# Mutating a nanobody against a bacterial histidine phosphatase family protein

Target, a bacterial histidine phosphatase family protein: MLTYKIHILRHGLTQANLEGRYIGRSDPPLCEQGRAQIRELVAECEYPSVQHVYTSPLLRARQTAEMIYPSQEQEAVDKLRELDFGDFEGRTAAQLEHDEAFRAWIAAPPSARTPNGESGTDLLGRAVEALAYIFAQMMEQRMTDVAVVTHGTLIMNLLAAMGLPQRGLLRWNTQPGAGYTLLLTPQMWMRDRKFEVYGQIPFRCM

Starting nanobody (both chains are numbered sequentially): QVQLVESGGGLVQAEGSLRLSCLVSGDIEFEDDMGWYRQAPGKQREFVARIIFDIYIKYADSVRGRFTISKDNSKKTLYLQMGSLQPEDTAVYYCRLLLFRDYWGQGTQVTVSS

Predicted structure:
């Protein structure tokens, strides 16, 4: 029986991240500090060897994948995009402090929809579809190890919903450029829609 | 549930020093954006210092050179080393974590006497 590993990674930093701005559908590039941090991780740590690289189509994810896996062709998967923050895109919590929609959203459950954006349920639905596509490709092409470079909110929601051991949303947050190895089998996926969270990546950091 | 608990506040004379601590508890792996804010009586809460993704540090102009923010990830603790304290630094100091949304501590009182 073949065991499949999906190495899921959070993209590196953009200037908007450092400024505390909500970015989802917006497409900023990595900033220099973000690039420097990824270079340090690549230099000081090990990333798993993979047979294929899937990315969010957003520039920050593609640039991160290029830095970590420069010899691999990338396959963009549209459903790996970050949560669409709707009307909050490009703004900070401070700028939104007196916005009534923002205050209502802050007070609502974490899965609540932003104005003109996505809910956590919308995000999870398309993230599961992306994972199903990737896993089907892995089985069909007998790929045992692939990388998936995507976004923080997507990783947290996907792992909170489907990951074993069962943990809360914030447990699955990770450093930019870091992530988790997901361990899948056909039985776990077909019966339970679950995977094991096998370990953190990168590893053997000096 | 994530909780933030500040400590280390108290009464200190002008030109003195204090070290504030903020313990993060809960099932969380990485704290994207942490910082210190303060609120003096009758005033709005104001920014003091932030450490962002463990790589970018920002200070309010009024505290630059006197305060140092730092973080110990193994202890899940954020620090604010405050030096050259002045009566104007008197406030309740709050720890903040920004991930997807805001988390705030209850605050710790700092009083600087002349």
């Amino acid at each position: 029986m073949l065991t499949y590993k999906i190495h899921i990674l959070r993209h590196g930093l953009t200037q908007a991240n450092l400024e505390g701005r909500y970015i989802g559908r917006s497409d900023p590039p990595l900033c220099e500090q973000g690039r420097a941090q990824i270079r340090e991780l690549v230099a000081e740590c090990e990333y798993p060897s993979v047979q294929h690289v899937y990315t969010s189509p957003l520039l920050r994810a593609r640039q991160t994948a290029e830095m970590i896996y420069p010899s691999q062709e990338q396959e963009a998967v549209d459903k790996l995009r970050e949560l669409d923050f709707g009307d909050f895109e490009g703004r900070t919590a401070a700028q939104l402090e007196h916005d009534e929609a923002f205050r209502a959203w802050i007070a609502a459950p974490p899965s609540a929809r932003t104005p003109n954006g996505e809910s956590g349920t919308d995000l999870l639905g398309r993230a599961v579809e992306a994972l199903a596509y990737i896993f089907a490709q892995m089985m069909e092409q007998r790929m045992t190890d692939v990388a998936v470079v995507t976004h923080g909110t997507l990783i947290m929601n996907l792992l909170a919903a489907m990951g074993l051991p069962q943990r809360g949303l914030l447990r699955w947050n990770t450093q930019p450029g870091a992530g988790y190895t997901l361990l899948l089998t056909p039985q776990m996926w077909m019966r339970d829609r679950k995977f094991e969270v096998y370990g953190q990546i990168p590893f053997r950091c000096m | 549930q994530v909780q933030l608990v500040e400590s280390g506040g108290g009464l200190v004379q002008a030109e003195g020093s204090l070290r504030l601590s903020c313990l993060v508890s809960g099932d969380i792996e990485f704290e994207d954006d942490m910082g210190w804010y303060r609120q003096a009586p009758g005033k709005q809460r104001e920014f003091v210092a932030r450490i962002i993704f463990d790589i970018y540090i920002k200070y309010a102009d009024s505290v630059r050179g006197r305060f140092t923010i730092s973080k110990d990830n193994s202890k899940k603790t954020l620090y604010l080393q405050m030096g050259s304290l002045q009566p104007e630094d008197t406030a309740v100091y709050y720890c903040r974590l920004l991930l997807f949304r805001d988390y705030w501590g209850q605050g710790t009182q700092v009083t600087v006497s002349s």

All structures and binding effects here are computed, not measured.

## 1. D102I

The binder's Asp102, in CDR3, only grazes target Ala93. Introduce D102I and you get a predicted improvement in binding, so this mutant becomes the reference. Ile102 packs against target Ala93 and Phe102, a nonpolar patch that probably suits a hydrocarbon side chain better than a carboxylate.

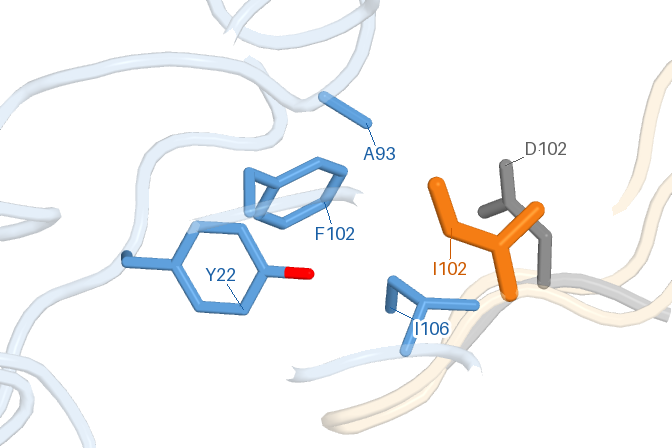
D102I beside target Ala93 and Phe102, with the old side chain gray, the new one orange and target residues blue. Throughout, dashed lines are the polar contacts of just the one model drawn; the text counts only contacts that most of the models share.

## 2. R50A

Arg50, in the binder's CDR2, brushes target Leu18, Glu19 and Gly20. Relative to the reference, R50A makes the predicted interaction much weaker, and it is dropped. The mutant has no reliable modelled pose, and such light contacts don't explain so large a loss.

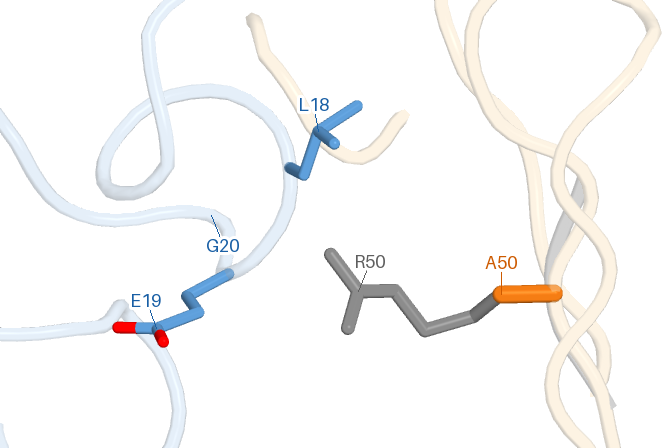
R50A laid onto the earlier design's pose, near target Leu18, Glu19 and Gly20.

## 3. F53P

The binder's Phe53, in CDR2, rests on target Leu13, Asn17 and Pro176. As a result of F53P, predicted affinity falls sharply, and Phe53 stays. Proline makes no lasting contact, and binder Asp32 loses its salt bridge to target Arg10. Removing the ring and constraining the backbone may both unsettle the fit.

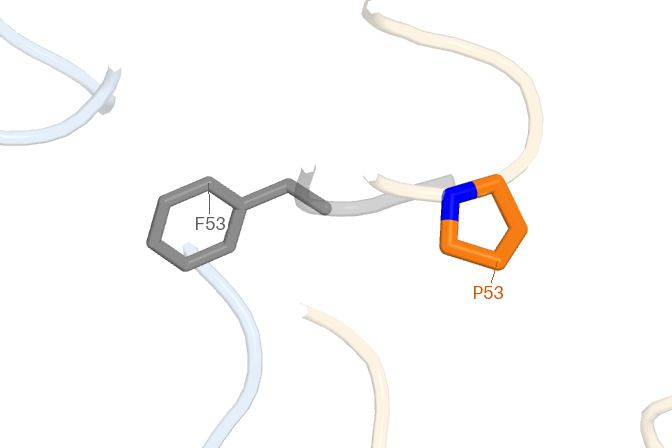
F53P, with the old binder laid onto the new pose and no target residue close enough to draw.

## 4. I28V and F100L

Binder Ile28 (CDR1) touches target Leu170, while binder Phe100 (CDR3) packs against target Phe85 and Trp105 and hydrogen-bonds to Tyr22 through its backbone. Introduce I28V with F100L and predicted binding declines, so neither is kept.

The smaller residues retain those partners, but binder Asp27 loses its salt bridge to target Arg167. Leucine may fill the aromatic site less well, though the paired mutations leave the cause open.

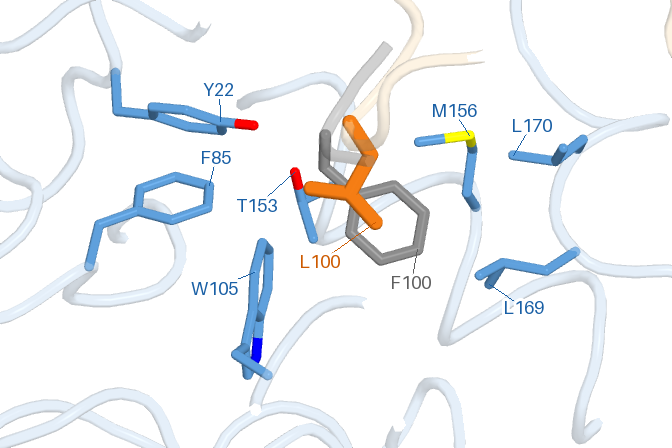
F100L among target Tyr22, Phe85 and Trp105.

## 5. I28V and I52V

Binder Ile28 sits against target Leu170, and binder Ile52 (CDR2) against target Leu18. Together, I28V and I52V make the predicted interaction neither stronger nor weaker, and the reference stands.

Each valine keeps its leucine partner, and binder Arg50 gains a hydrogen bond to the Leu18 backbone. The tolerance of Val28 here suggests, without proving, that F100L was the trouble in mutant 4.

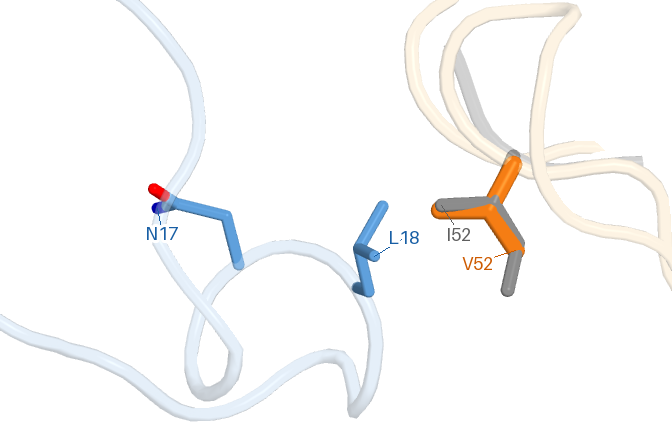
I52V next to target Asn17 and Leu18.

## 6. D27W and R50K

Binder Asp27, in CDR1, forms salt bridges with target Arg167 and Arg171, while binder Arg50 lightly touches the Leu18 region of the target. With D27W and R50K, predicted affinity drops steeply, and both are discarded.

Trp27 lies against the arginines but cannot balance their charge, and Lys50 finds no stable partner. Binder Val2 and Ile28 also lose target Leu170. Either mutation could be responsible.

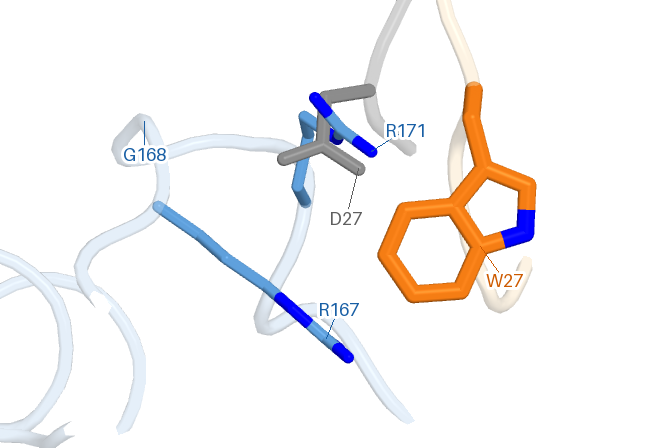
D27W beside target Arg167 and Arg171.

## 7. R50N

Binder Arg50 still only skims target Leu18, Glu19 and Gly20. Introduce R50N and you get essentially no shift in predicted binding, so the reference keeps arginine. Asn50 has no steady contact with the target. A positive charge therefore seems dispensable here, and the contacts don't reveal why asparagine is tolerated when alanine is not.

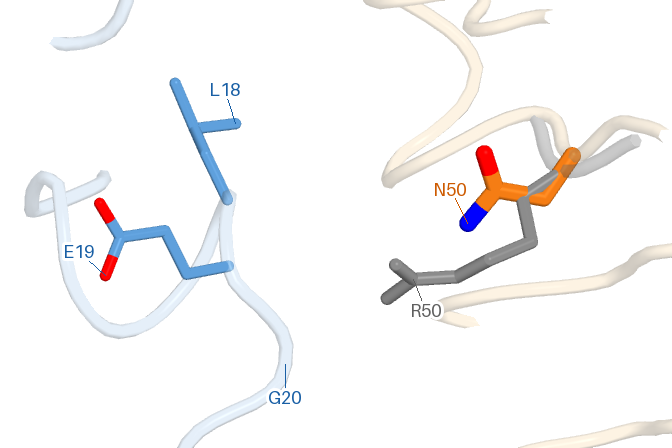
R50N near target Leu18, Glu19 and Gly20.

## 8. I55L and R101D

Binder Ile55 (CDR2) packs on target Leu13. Binder Arg101 (CDR3) lies against target Trp105, Ile106 and Pro110, and hydrogen-bonds to the backbone of Trp105, Ala108, Pro109 and Pro110. Relative to the reference, I55L with R101D makes the predicted interaction far weaker, and neither is retained.

No dependable pose emerges. Backbone carbonyls at a helix end favor a positive hydrogen-bond donor, so the short, negative aspartate is the likelier culprit, although it is not tested alone.

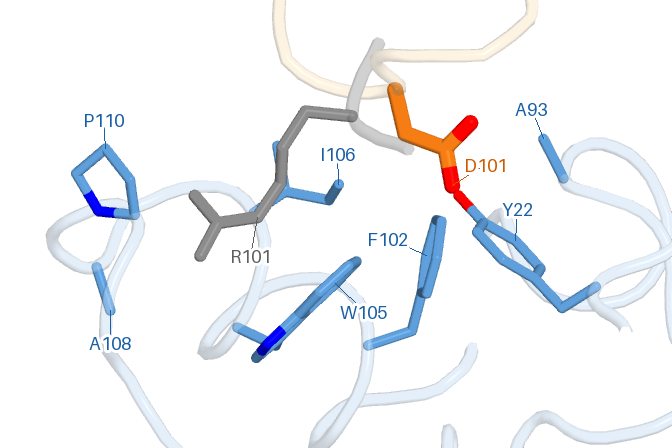
R101D laid onto the earlier design's pose, near target Trp105, Ile106, Ala108 and Pro110.

## 9. I52V and F53Y

In the binder's CDR2, Ile52 touches target Leu18, and Phe53 covers target Leu13, Asn17 and Pro176. As a result of I52V and F53Y, predicted affinity increases. This mutant, which also carries D102I, is the new reference.

Both positions keep their partners. Binder Arg50 gains a hydrogen bond to the Leu18 backbone, and binder Ile55 reaches target Gln37. Tyrosine may suit this partly polar surface, but the contacts don't clearly explain the gain, and the credit belongs to the pair.

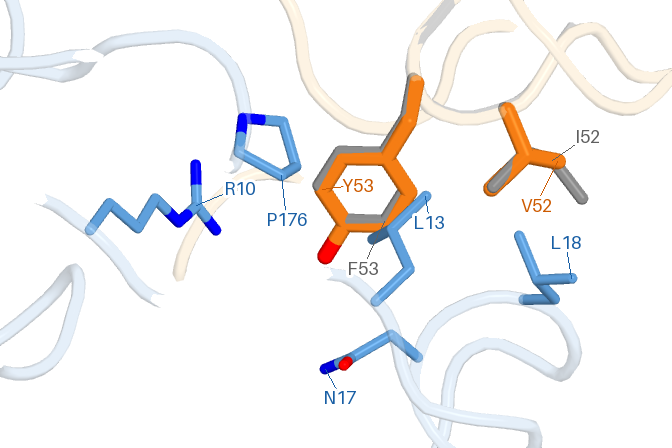
I52V and F53Y with target Leu13, Asn17, Leu18 and Pro176.

## 10. E29T and I102W

Binder Glu29 (CDR1) forms a salt bridge with target Arg171 and a hydrogen bond with Gln200, while binder Ile102 packs on target Ala93 and Phe102. Introduce E29T with I102W and you get a decline in predicted binding, so both are rejected.

Thr29 hydrogen-bonds to Arg171 but gives up the charge pairing and Gln200. Trp102 keeps its partners and adds target Glu97. The lost salt bridge or the added bulk could account for the decline.

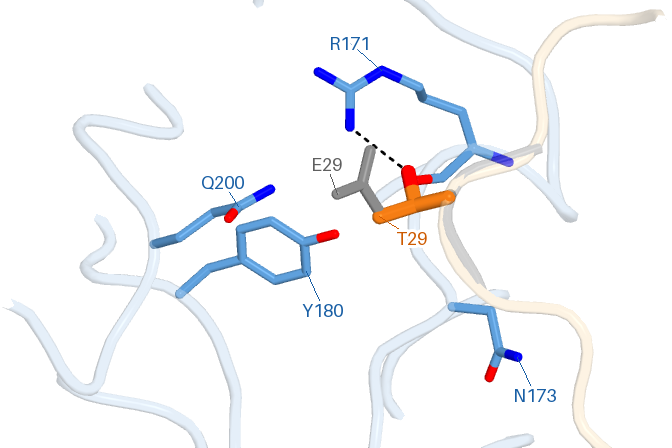
E29T near target Arg171 and Gln200.

## 11. R101K

Binder Arg101 packs against target Trp105 and Ile106 and hydrogen-bonds to their backbone and that of Ala108 and Pro109. R101K leaves the predicted interaction about as strong as the reference's, and it is not adopted. Lysine keeps all of this except the hydrogen bond to Ile106, suggesting that a long, positive donor is what the site needs.

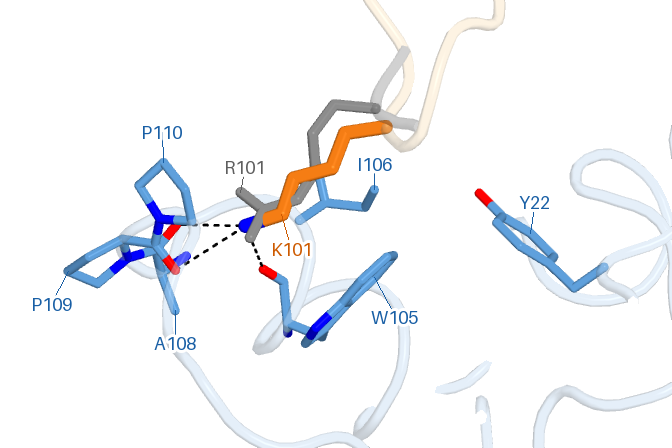
R101K beside target Trp105, Ile106, Ala108 and Pro109.

## 12. E29K and Y53I

Binder Glu29 engages target Arg171 and Gln200, and binder Tyr53 spans target Leu13, Asn17 and Pro176. As a result of E29K and Y53I, predicted affinity decreases greatly, and the reference is unchanged.

Lys29 still hydrogen-bonds to Gln200 but puts a positive charge beside Arg171. Ile53 reaches only Pro176, and binder Asp27 loses its salt bridge to target Arg167. Charge repulsion and reduced packing are both plausible causes.

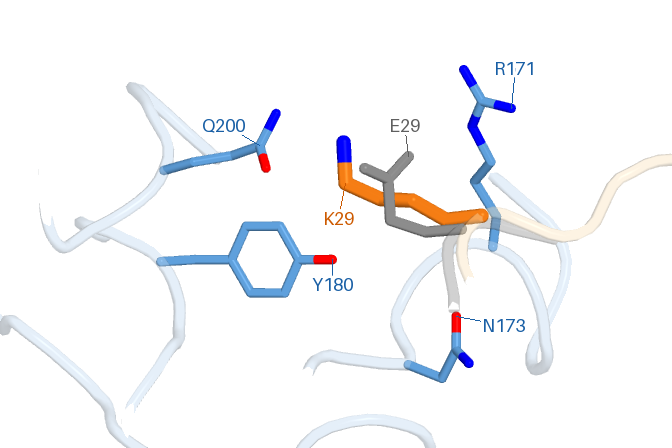
E29K near target Arg171 and Gln200.

## 13. Y53F and Y103Q

Binder Tyr53 contacts target Leu13, Asn17 and Pro176, while binder Tyr103 (CDR3) leans on target Leu170. Introduce Y53F with Y103Q and you get a large decline in predicted binding, so both tyrosines stay.

Phe53 loses Asn17, and Gln103 hardly reaches Leu170. Since earlier references carry Phe53, I suspect the loss of aromatic cover over Leu170, but this mutant cannot separate the effects.

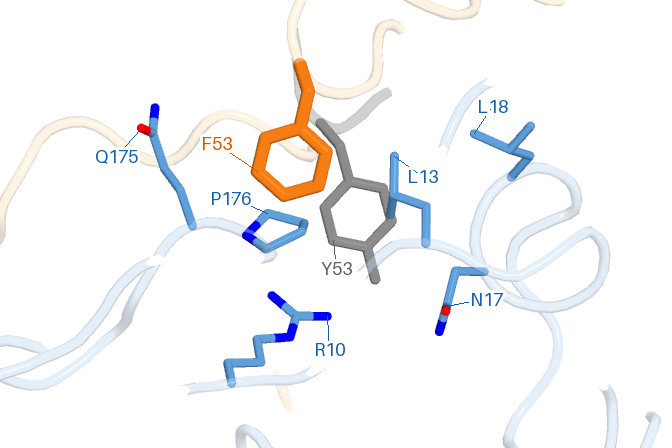
Y53F beside target Leu13, Asn17 and Pro176.

## 14. D27V

Binder Asp27 pairs with target Arg167 and Arg171 and also shares a backbone hydrogen bond with Arg171. Relative to the reference, D27V makes the predicted interaction weaker, and it is dropped. Valine merely packs against Arg171, and binder Val2 loses target Leu170. As this mutation comes alone, it is good evidence that the basic patch prefers an acid.

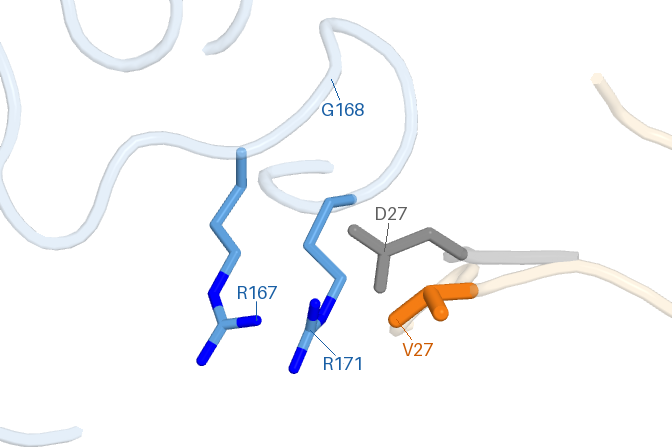
D27V next to target Arg167 and Arg171.

## 15. R50P

In the current reference, binder Arg50 hydrogen-bonds to the backbone of target Leu18. As a result of R50P, predicted affinity falls a long way, and Arg50 is retained.

Proline holds no contact, and binder Ile55 shifts from target Leu13, Gln33 and Gln37 to Leu18. Since asparagine was tolerated earlier without a steady contact, distortion of CDR2 seems a likelier cause than the lost hydrogen bond alone.

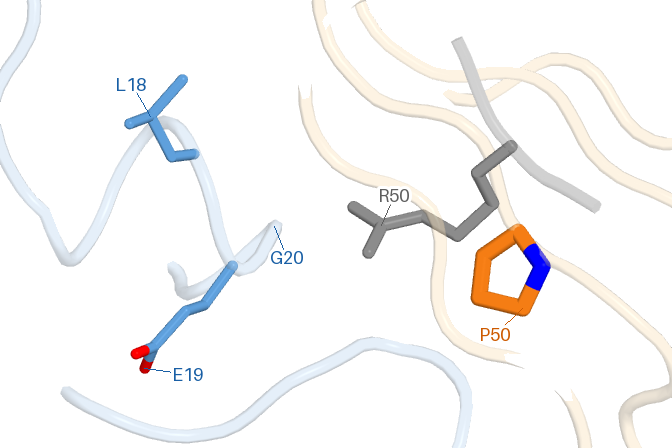
R50P near target Leu18, Glu19 and Gly20.

## 16. F100Y

Binder Phe100 packs against target Phe85, Trp105 and Thr153, with a backbone hydrogen bond to Tyr22. Introduce F100Y and you get no real shift in predicted binding, so the reference stands.

Tyr100 keeps that packing, adds target Leu83, Pro110 and Leu169, and trades the Tyr22 hydrogen bond for one to the Pro110 backbone. Either ring seems to fit, and extra contacts need not bring a gain.

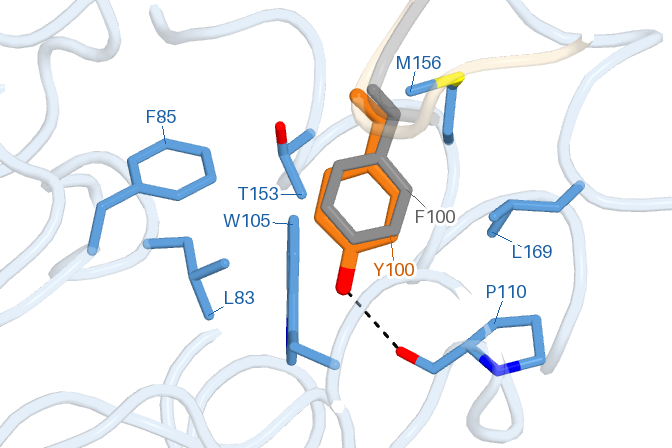
F100Y among target Leu83, Phe85, Trp105, Pro110 and Thr153.

## What this target wants from a binder

The best design is mutant 9, carrying I52V, F53Y and D102I. It has a confidently modelled interface and is predicted to bind far better than the start.

Final sequence: QVQLVESGGGLVQAEGSLRLSCLVSGDIEFEDDMGWYRQAPGKQREFVARIVYDIYIKYADSVRGRFTISKDNSKKTLYLQMGSLQPEDTAVYYCRLLLFRIYWGQGTQVTVSS

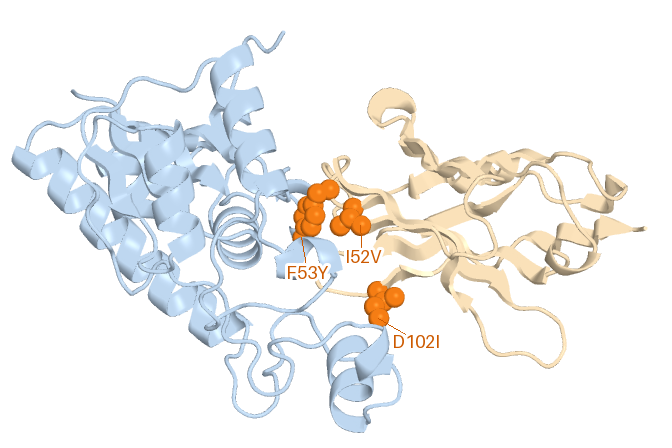
The final complex, with the target pale blue, the binder pale orange and the side chains that differ from the start as orange spheres.

In CDR1, the predictions favor an acid at binder position 27, facing target Arg167 and Arg171, and probably another at 29. Binder Asp32 pairs with target Arg10, though it is never mutated.

In CDR2, they favor Val52 against target Leu18 together with Tyr53 over Leu13, Asn17 and Pro176. Position 50 accepts arginine or asparagine, for reasons the contacts leave unclear.

In CDR3, they favor an aromatic ring at 100 against target Phe85 and Trp105, arginine or lysine at 101 for the backbone carbonyls, and isoleucine at 102 against target Ala93 and Phe102. Binder Tyr103 is worth keeping, as it covers target Leu170 along with binder Val2, Ile28 and Leu99.

They argue against proline at 50 or 53, alanine at 50 and a hydrophobic residue at 27. With less certainty, because the mutations come in pairs, they also disfavor charge reversal at 29 or 101 and removing the rings at 100 or 103.